The target is a carboxymuconolactone decarboxylase-like domain-containing protein from Pseudomonadota.

Target sequence: MEHNERMKRGFEVLKKMGRQDTMLNQKVLYPDVYDLSVGFLFGEIWTRPHLTLRERELITLAANIATARPNGTHSHYRSAKHIGITKEEIMEVIIHVGMYAGWPALAHAVLQYTEVLEEDAAKERSKKKTTRGSRKTK

Starting nanobody, numbered sequentially along its chain: EVQLVESGGGLVQAGGSLRLSCAASGSSVIIYVVGWYRQAPGKQRVVVASILIGDITGYSNSVKGRFTISRDNAKNTVYLQMNSLKPEDTAVYYCWLYTRRDINYWGQGTQVTVSS

All structures here are modelled, and every effect on binding is a prediction drawn from them rather than a measurement.

Round 1 mutates the binder's leucine 52 to threonine in CDR2 and tyrosine 98 to leucine in CDR3. Predicted affinity improves, and the pair enters the baseline, the best design so far. Thr52 keeps leucine's contact with the target's Leu29 but gives up Tyr30, while Leu98 rests on the target's Thr22 as tyrosine did. Elsewhere, the binder's Val33 and Asn104 reach the target's Asn25 and Thr22 respectively, and its Asp102 loses some contact. Smaller side chains may let the surfaces settle together, though neither mutation can be credited alone.

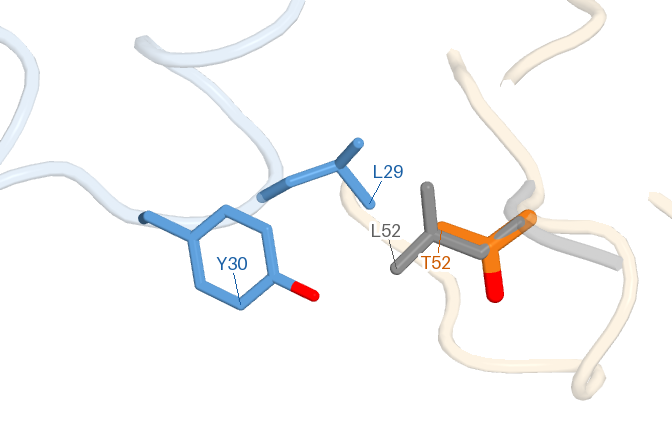
Leucine 52 to threonine beside the target's Leu29 and Tyr30, with the old side chain gray, the new one orange and target residues blue. In every panel, a dashed line is a polar contact in that particular model; the discussion ignores those that don't recur across predictions.

Round 2 changes tryptophan 96 to threonine in CDR3. The binder is predicted to match the baseline, which stands. The large ring lay against the target's Asn25, and threonine finds no lasting partner. The binder's Ser50 now touches and hydrogen-bonds to Asn25, which may make up the loss.

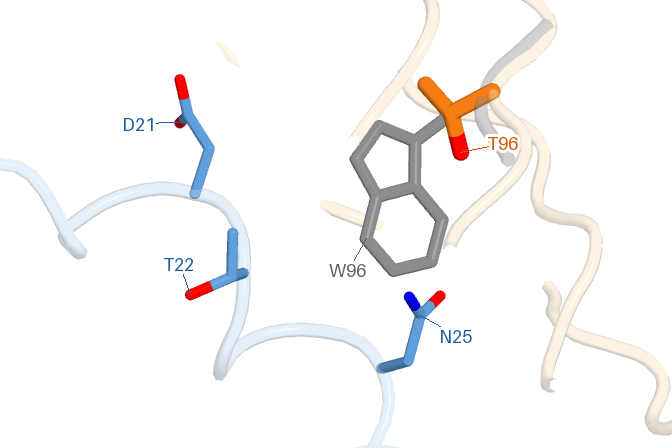
Tryptophan 96 to threonine, with the target's Asp21, Thr22 and Asn25.

In round 3, tyrosine 32 to arginine in CDR1 leaves modelled binding much as it is, and the mutation is not kept. Tyrosine had no consistent contact, and arginine only grazes the target's Asn71, so the position seems peripheral.

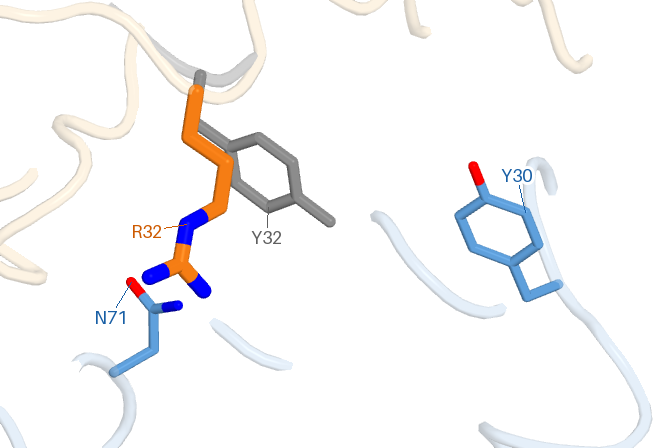
Tyrosine 32 to arginine, with the target's Tyr30 and Asn71.

Round 4 sets isoleucine 56 to threonine in CDR2 and arginine 101 to histidine in CDR3 against the baseline. Computed binding is superior, and both are retained. Position 56 skims the target's Leu29 and Tyr30 before and after. Arg101 formed salt bridges with the target's Glu115 and Glu119; histidine gives these up and hydrogen-bonds to Glu119, while preserving the packing on His74 and the backbone hydrogen bond to Arg78. Exposed salt bridges compete with water and restrain a flexible side chain, so a compact ring may serve better, although Thr56 could also contribute.

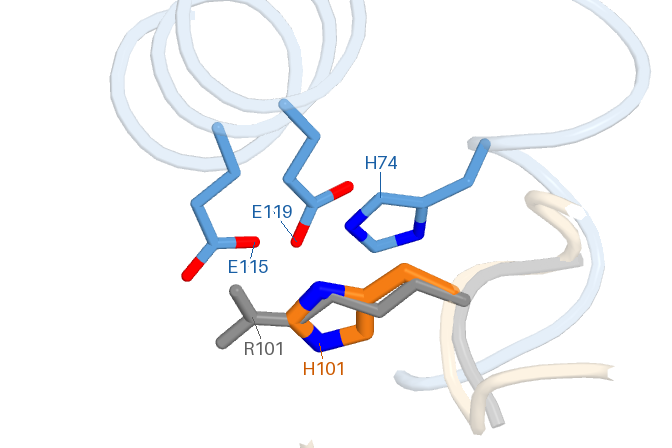
Arginine 101 to histidine, with the target's His74, Glu115 and Glu119.

The round 5 variant combines histidine 101 to arginine with asparagine 104 to leucine, both in CDR3. It is modelled as a weaker binder and is set aside. The salt bridges return without evident benefit. Leu104 adds contact with the target's Asp21 and keeps the backbone hydrogen bond to Lys123, but cannot make asparagine's side-chain bond to that lysine. The binder's Tyr37 also loses its hydrogen bond to the backbone of the target's Asn25. Either mutation could be responsible.

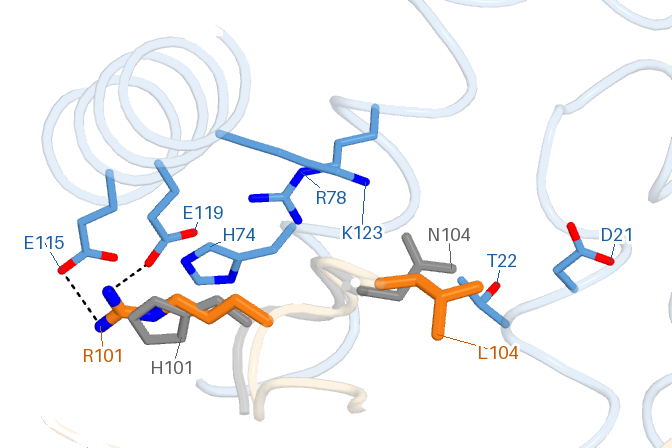
Histidine 101 to arginine and asparagine 104 to leucine, with target residues including Asp21, Glu115, Glu119 and Lys123.

Round 6 tests histidine 101 to glutamine alone. Predicted affinity worsens, so histidine stays. Glutamine still meets the target's His74 but loses Glu119 and the backbone bond to Arg78, and a new bond from the binder's Tyr105 to Glu119 evidently does not compensate. Polarity alone seems insufficient here; the rigid ring may hold the hydrogen-bonding groups in position.

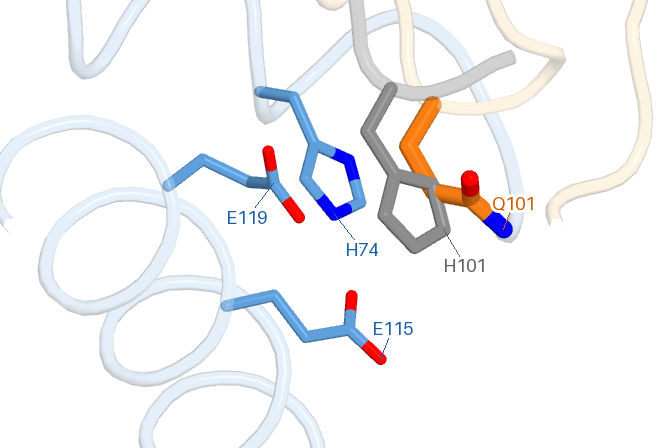
Histidine 101 to glutamine, with the target's His74, Glu115 and Glu119.

Round 7 introduces serine 50 to aspartate and threonine 52 to leucine in CDR2. The binder is expected to fall far short of the baseline, and both are rejected. Ser50 touched the target's Leu29; aspartate also presses on Asn25 and Val28, while Leu52 regains Tyr30. The binder's Val33, Tyr37 and Leu98 all lose contacts. A carboxylate shielded from water by hydrophobic residues is a plausible cause, though the bulkier leucine may share the blame.

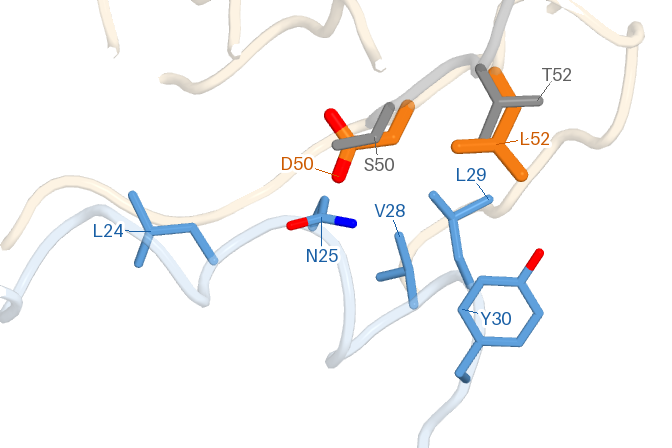
Serine 50 to aspartate and threonine 52 to leucine, with the target's Leu24, Asn25, Val28, Leu29 and Tyr30.

In round 8, serine 50 to alanine with aspartate 102 to asparagine in CDR3 has little effect on predicted binding, and the baseline holds. Ala50 still sits on the target's Leu29, and Asn102 on its Ser75. Neither the hydroxyl at 50 nor the charge at 102 appears essential when size is roughly conserved.

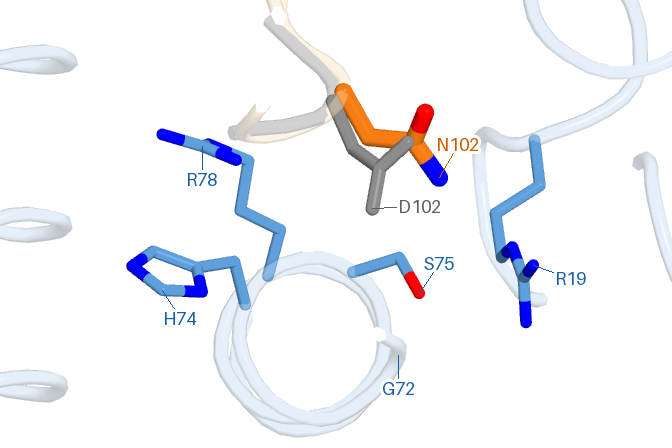
Aspartate 102 to asparagine, with target residues including His74, Ser75 and Arg78.

Round 9 compares isoleucine 103 to asparagine, in CDR3, with the baseline. Modelled binding proves stronger, and the mutation is carried forward. Isoleucine lay among the target's Arg78, Glu119 and Lys123, a hydrocarbon in charged surroundings. Asparagine stays against Arg78 and hydrogen-bonds to Asp120 and Lys123. An amide can both donate and accept hydrogen bonds, which probably suits this patch of mixed charge.

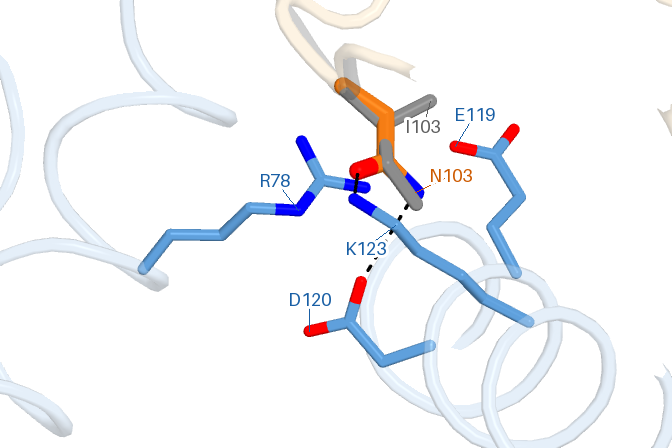
Isoleucine 103 to asparagine, with the target's Arg78, Glu119, Asp120 and Lys123.

Round 10 revisits asparagine 104 to leucine on its own. The variant is predicted to bind about as well as the baseline and is not adopted. Leucine adds the target's Asp21 while retaining Thr22 and the backbone bond to Lys123. This points to Arg101 as the liability in round 5, with the caveat that Asn104 had already lost its side-chain bond to Lys123 in the present baseline.

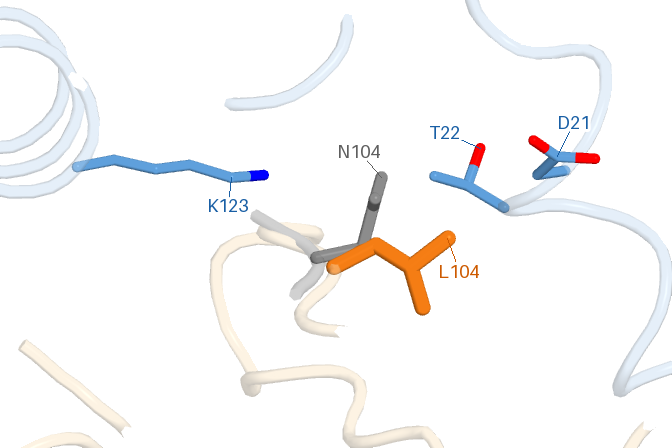
Asparagine 104 to leucine, with the target's Asp21, Thr22 and Lys123.

Round 11 pairs asparagine 103 to glutamate with asparagine 104 to tryptophan. Computed affinity declines, and the asparagines remain. Glu103 forms salt bridges with the target's Arg78 and Lys123, but also brings its negative charge close to Glu119 and Asp120. Trp104 extends to the target's Asn25, while the binder's Trp96 loses the target's Thr22. Repulsion, crowding or both may outweigh the new attractions.

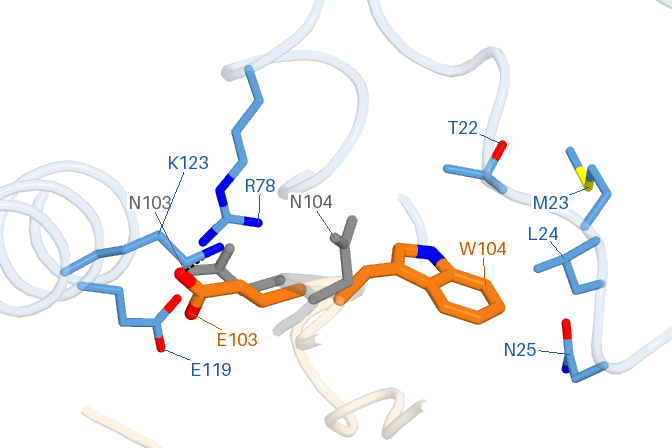
Asparagine 103 to glutamate and asparagine 104 to tryptophan, with target residues including Thr22, Asn25, Arg78, Glu119 and Lys123.

Round 12 makes glycine 54 to alanine and threonine 56 to arginine in CDR2. The binder appears level with the baseline in the prediction, so neither is kept. Position 54 stays clear of the target. Arg56 turns a glancing touch into packing on the target's Leu29 and Tyr30 and bonds to the Leu29 backbone, but ordering a long side chain may cost as much as these contacts return.

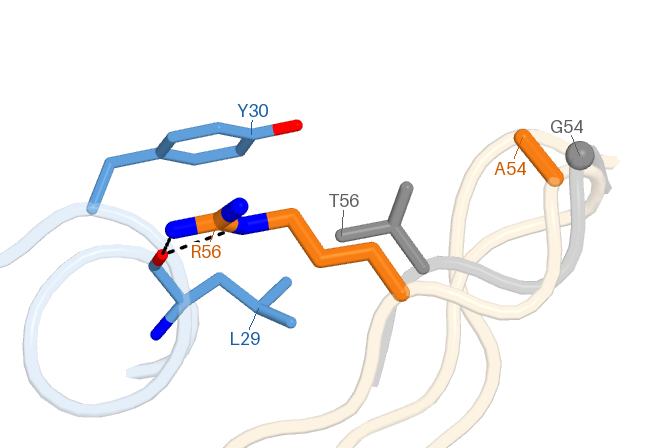
Threonine 56 to arginine and glycine 54 to alanine, with the target's Leu29 and Tyr30.

In round 13, arginine 100 to tryptophan in CDR3 leaves expected binding essentially unchanged, and the baseline stands. Either side chain merely brushes the target's Asn71, which may explain why such different chemistry matters so little.

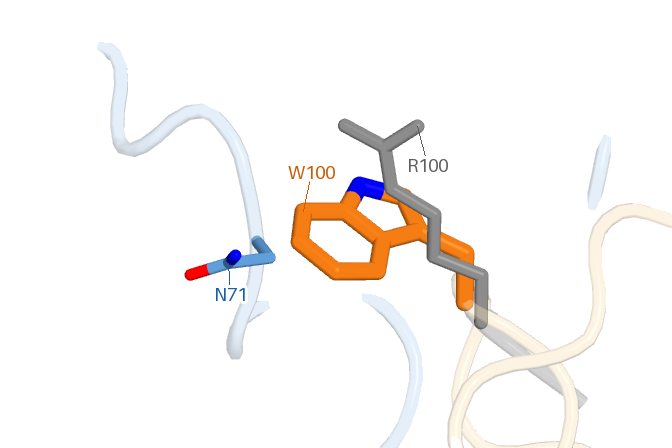
Arginine 100 to tryptophan, with the target's Asn71.

Round 14 weighs glycine 58 to methionine in CDR2 and aspartate 102 to tryptophan against the baseline. Predicted binding is far inferior, and both are discarded. Gly58 lay at the edge of the target's Val28 and Leu29, and Asp102 against its Ser75. The variant cannot be placed reliably on the target, so its contacts offer no explanation. Excess bulk at either position is a possibility.

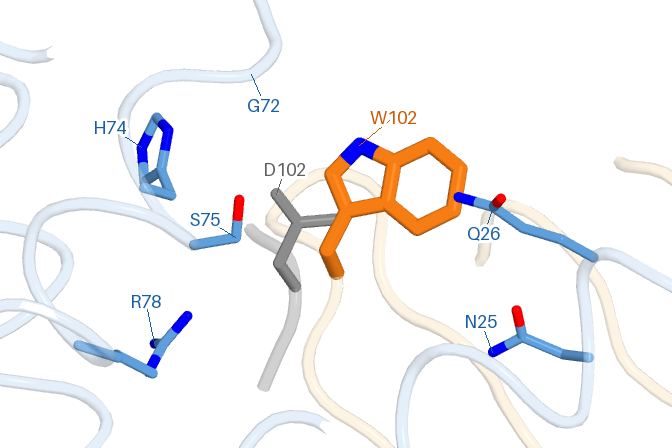
Aspartate 102 to tryptophan, with target residues including Gly72, His74, Ser75 and Arg78.

The round 15 variant carries valine 34 to methionine in CDR1, threonine 57 to phenylalanine in CDR2 and arginine 100 to tryptophan. It is modelled as a stronger binder and becomes the baseline. Position 34 remains out of contact, Trp100 grazes the target's Asn71, and Phe57 lightly touches Val28 as well as Leu29. The binder's Thr56 now packs against the target's Tyr30. Trp100 alone made no difference, which hints at the other mutations or the combination, but these modest contacts do not explain the gain.

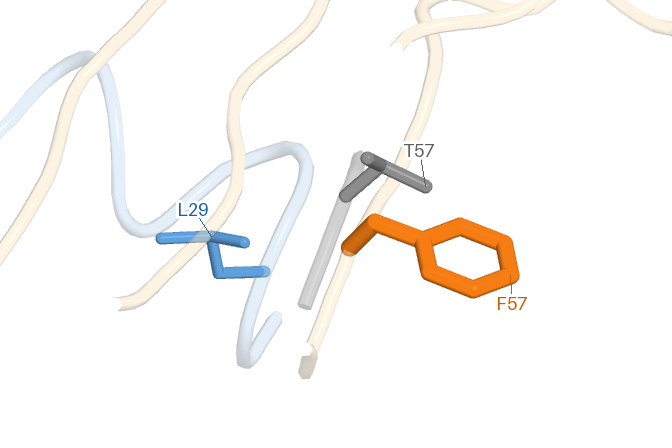
Threonine 57 to phenylalanine, with the target's Leu29.

Round 16 changes asparagine 103 to tyrosine. Predicted affinity drops sharply, and asparagine is retained. Tyrosine spreads across the target's Arg78, Glu119, Asp120 and Lys123 and bonds to Asp120, but loses asparagine's hydrogen bond to Lys123. As with isoleucine, a largely nonpolar side chain may screen these charges from water without adequately replacing it.

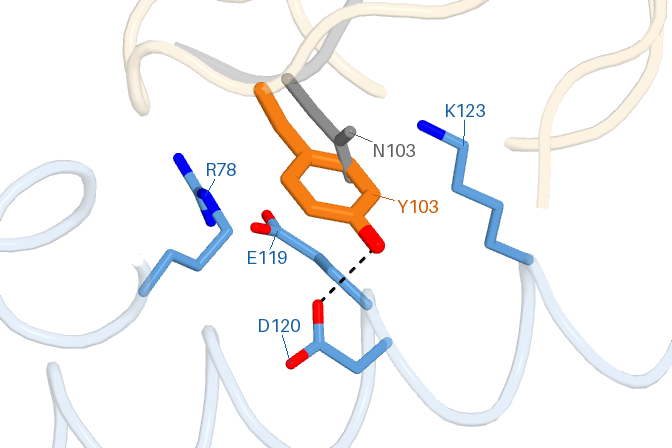
Asparagine 103 to tyrosine, with the target's Arg78, Glu119, Asp120 and Lys123.

Round 17 brings threonine 52 to alanine and glycine 58 to proline. The binder is expected to underperform the baseline by a wide margin, and both are dropped. Alanine scarcely reaches the target's Leu29, proline loses glycine's slight touch on Val28 and Leu29, and the binder's Thr56 leaves the target's Tyr30. Lost packing and a constrained CDR2 backbone are both credible causes.

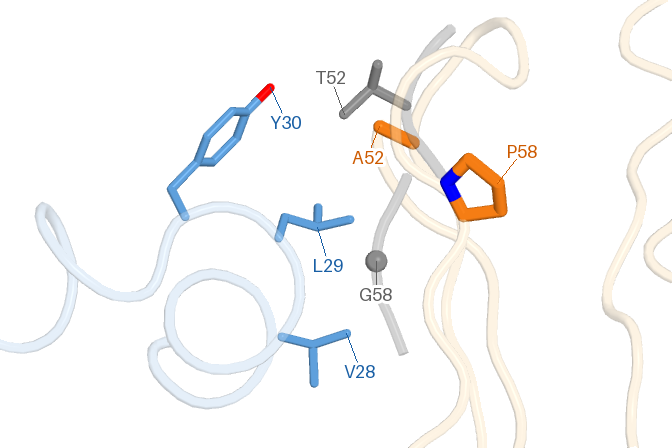
Threonine 52 to alanine and glycine 58 to proline, with the target's Val28, Leu29 and Tyr30.

In round 18, phenylalanine 57 to tyrosine and tyrosine 59 to tryptophan in CDR2 leave computed binding about the same, and the baseline is unchanged. Position 57 still skims the target's Val28 and Leu29, and position 59 its Val28. Aromatic exchanges seem tolerated along this rim.

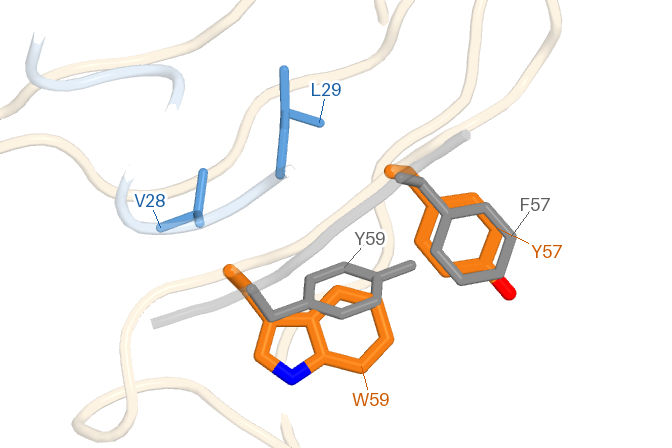
Phenylalanine 57 to tyrosine and tyrosine 59 to tryptophan, with the target's Val28 and Leu29.

The best design is that of round 15, with Met34, Thr52, Thr56, Phe57, Leu98, Trp100, His101 and Asn103 as its new residues. It is predicted to bind far better than the starting nanobody, through an interface modelled with moderate confidence.

Final sequence: EVQLVESGGGLVQAGGSLRLSCAASGSSVIIYVMGWYRQAPGKQRVVVASITIGDTFGYSNSVKGRFTISRDNAKNTVYLQMNSLKPEDTAVYYCWLLTWHDNNYWGQGTQVTVSS

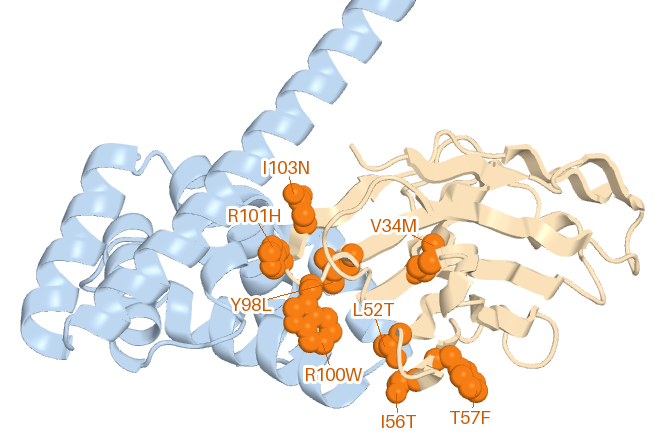
The final complex, with the target pale blue, the binder pale orange and side chains that differ from the start as orange spheres.

The predictions favor a binder that treats two parts of this target differently. Along the target's stretch from Asp21 to Tyr30, they favor close, uncharged packing. The binder's Val33, a small residue at 50 and Thr52 surround the target's Leu29, while Trp96 and Leu98 cover its Thr22, and the framework residues Tyr37, Val47 and Trp106 extend the contact. Aspartate at 50 and replacements for Gly58 are best avoided, though they were tested only alongside other mutations.

On the target's charged surface around Arg78, Glu119 and Lys123, the predictions favor compact hydrogen-bonding side chains in CDR3: histidine at 101 and asparagine at 103, with aspartate or asparagine at 102 and a backbone hydrogen bond from 104. They disfavor glutamine at 101 and isoleucine or tyrosine at 103, and, less certainly, arginine at 101, tryptophan at 102 and glutamate at 103. Extra salt bridges and broader contact do not in themselves bring better predicted binding; the favored side chain is the one whose size and polarity match its neighbours on the target.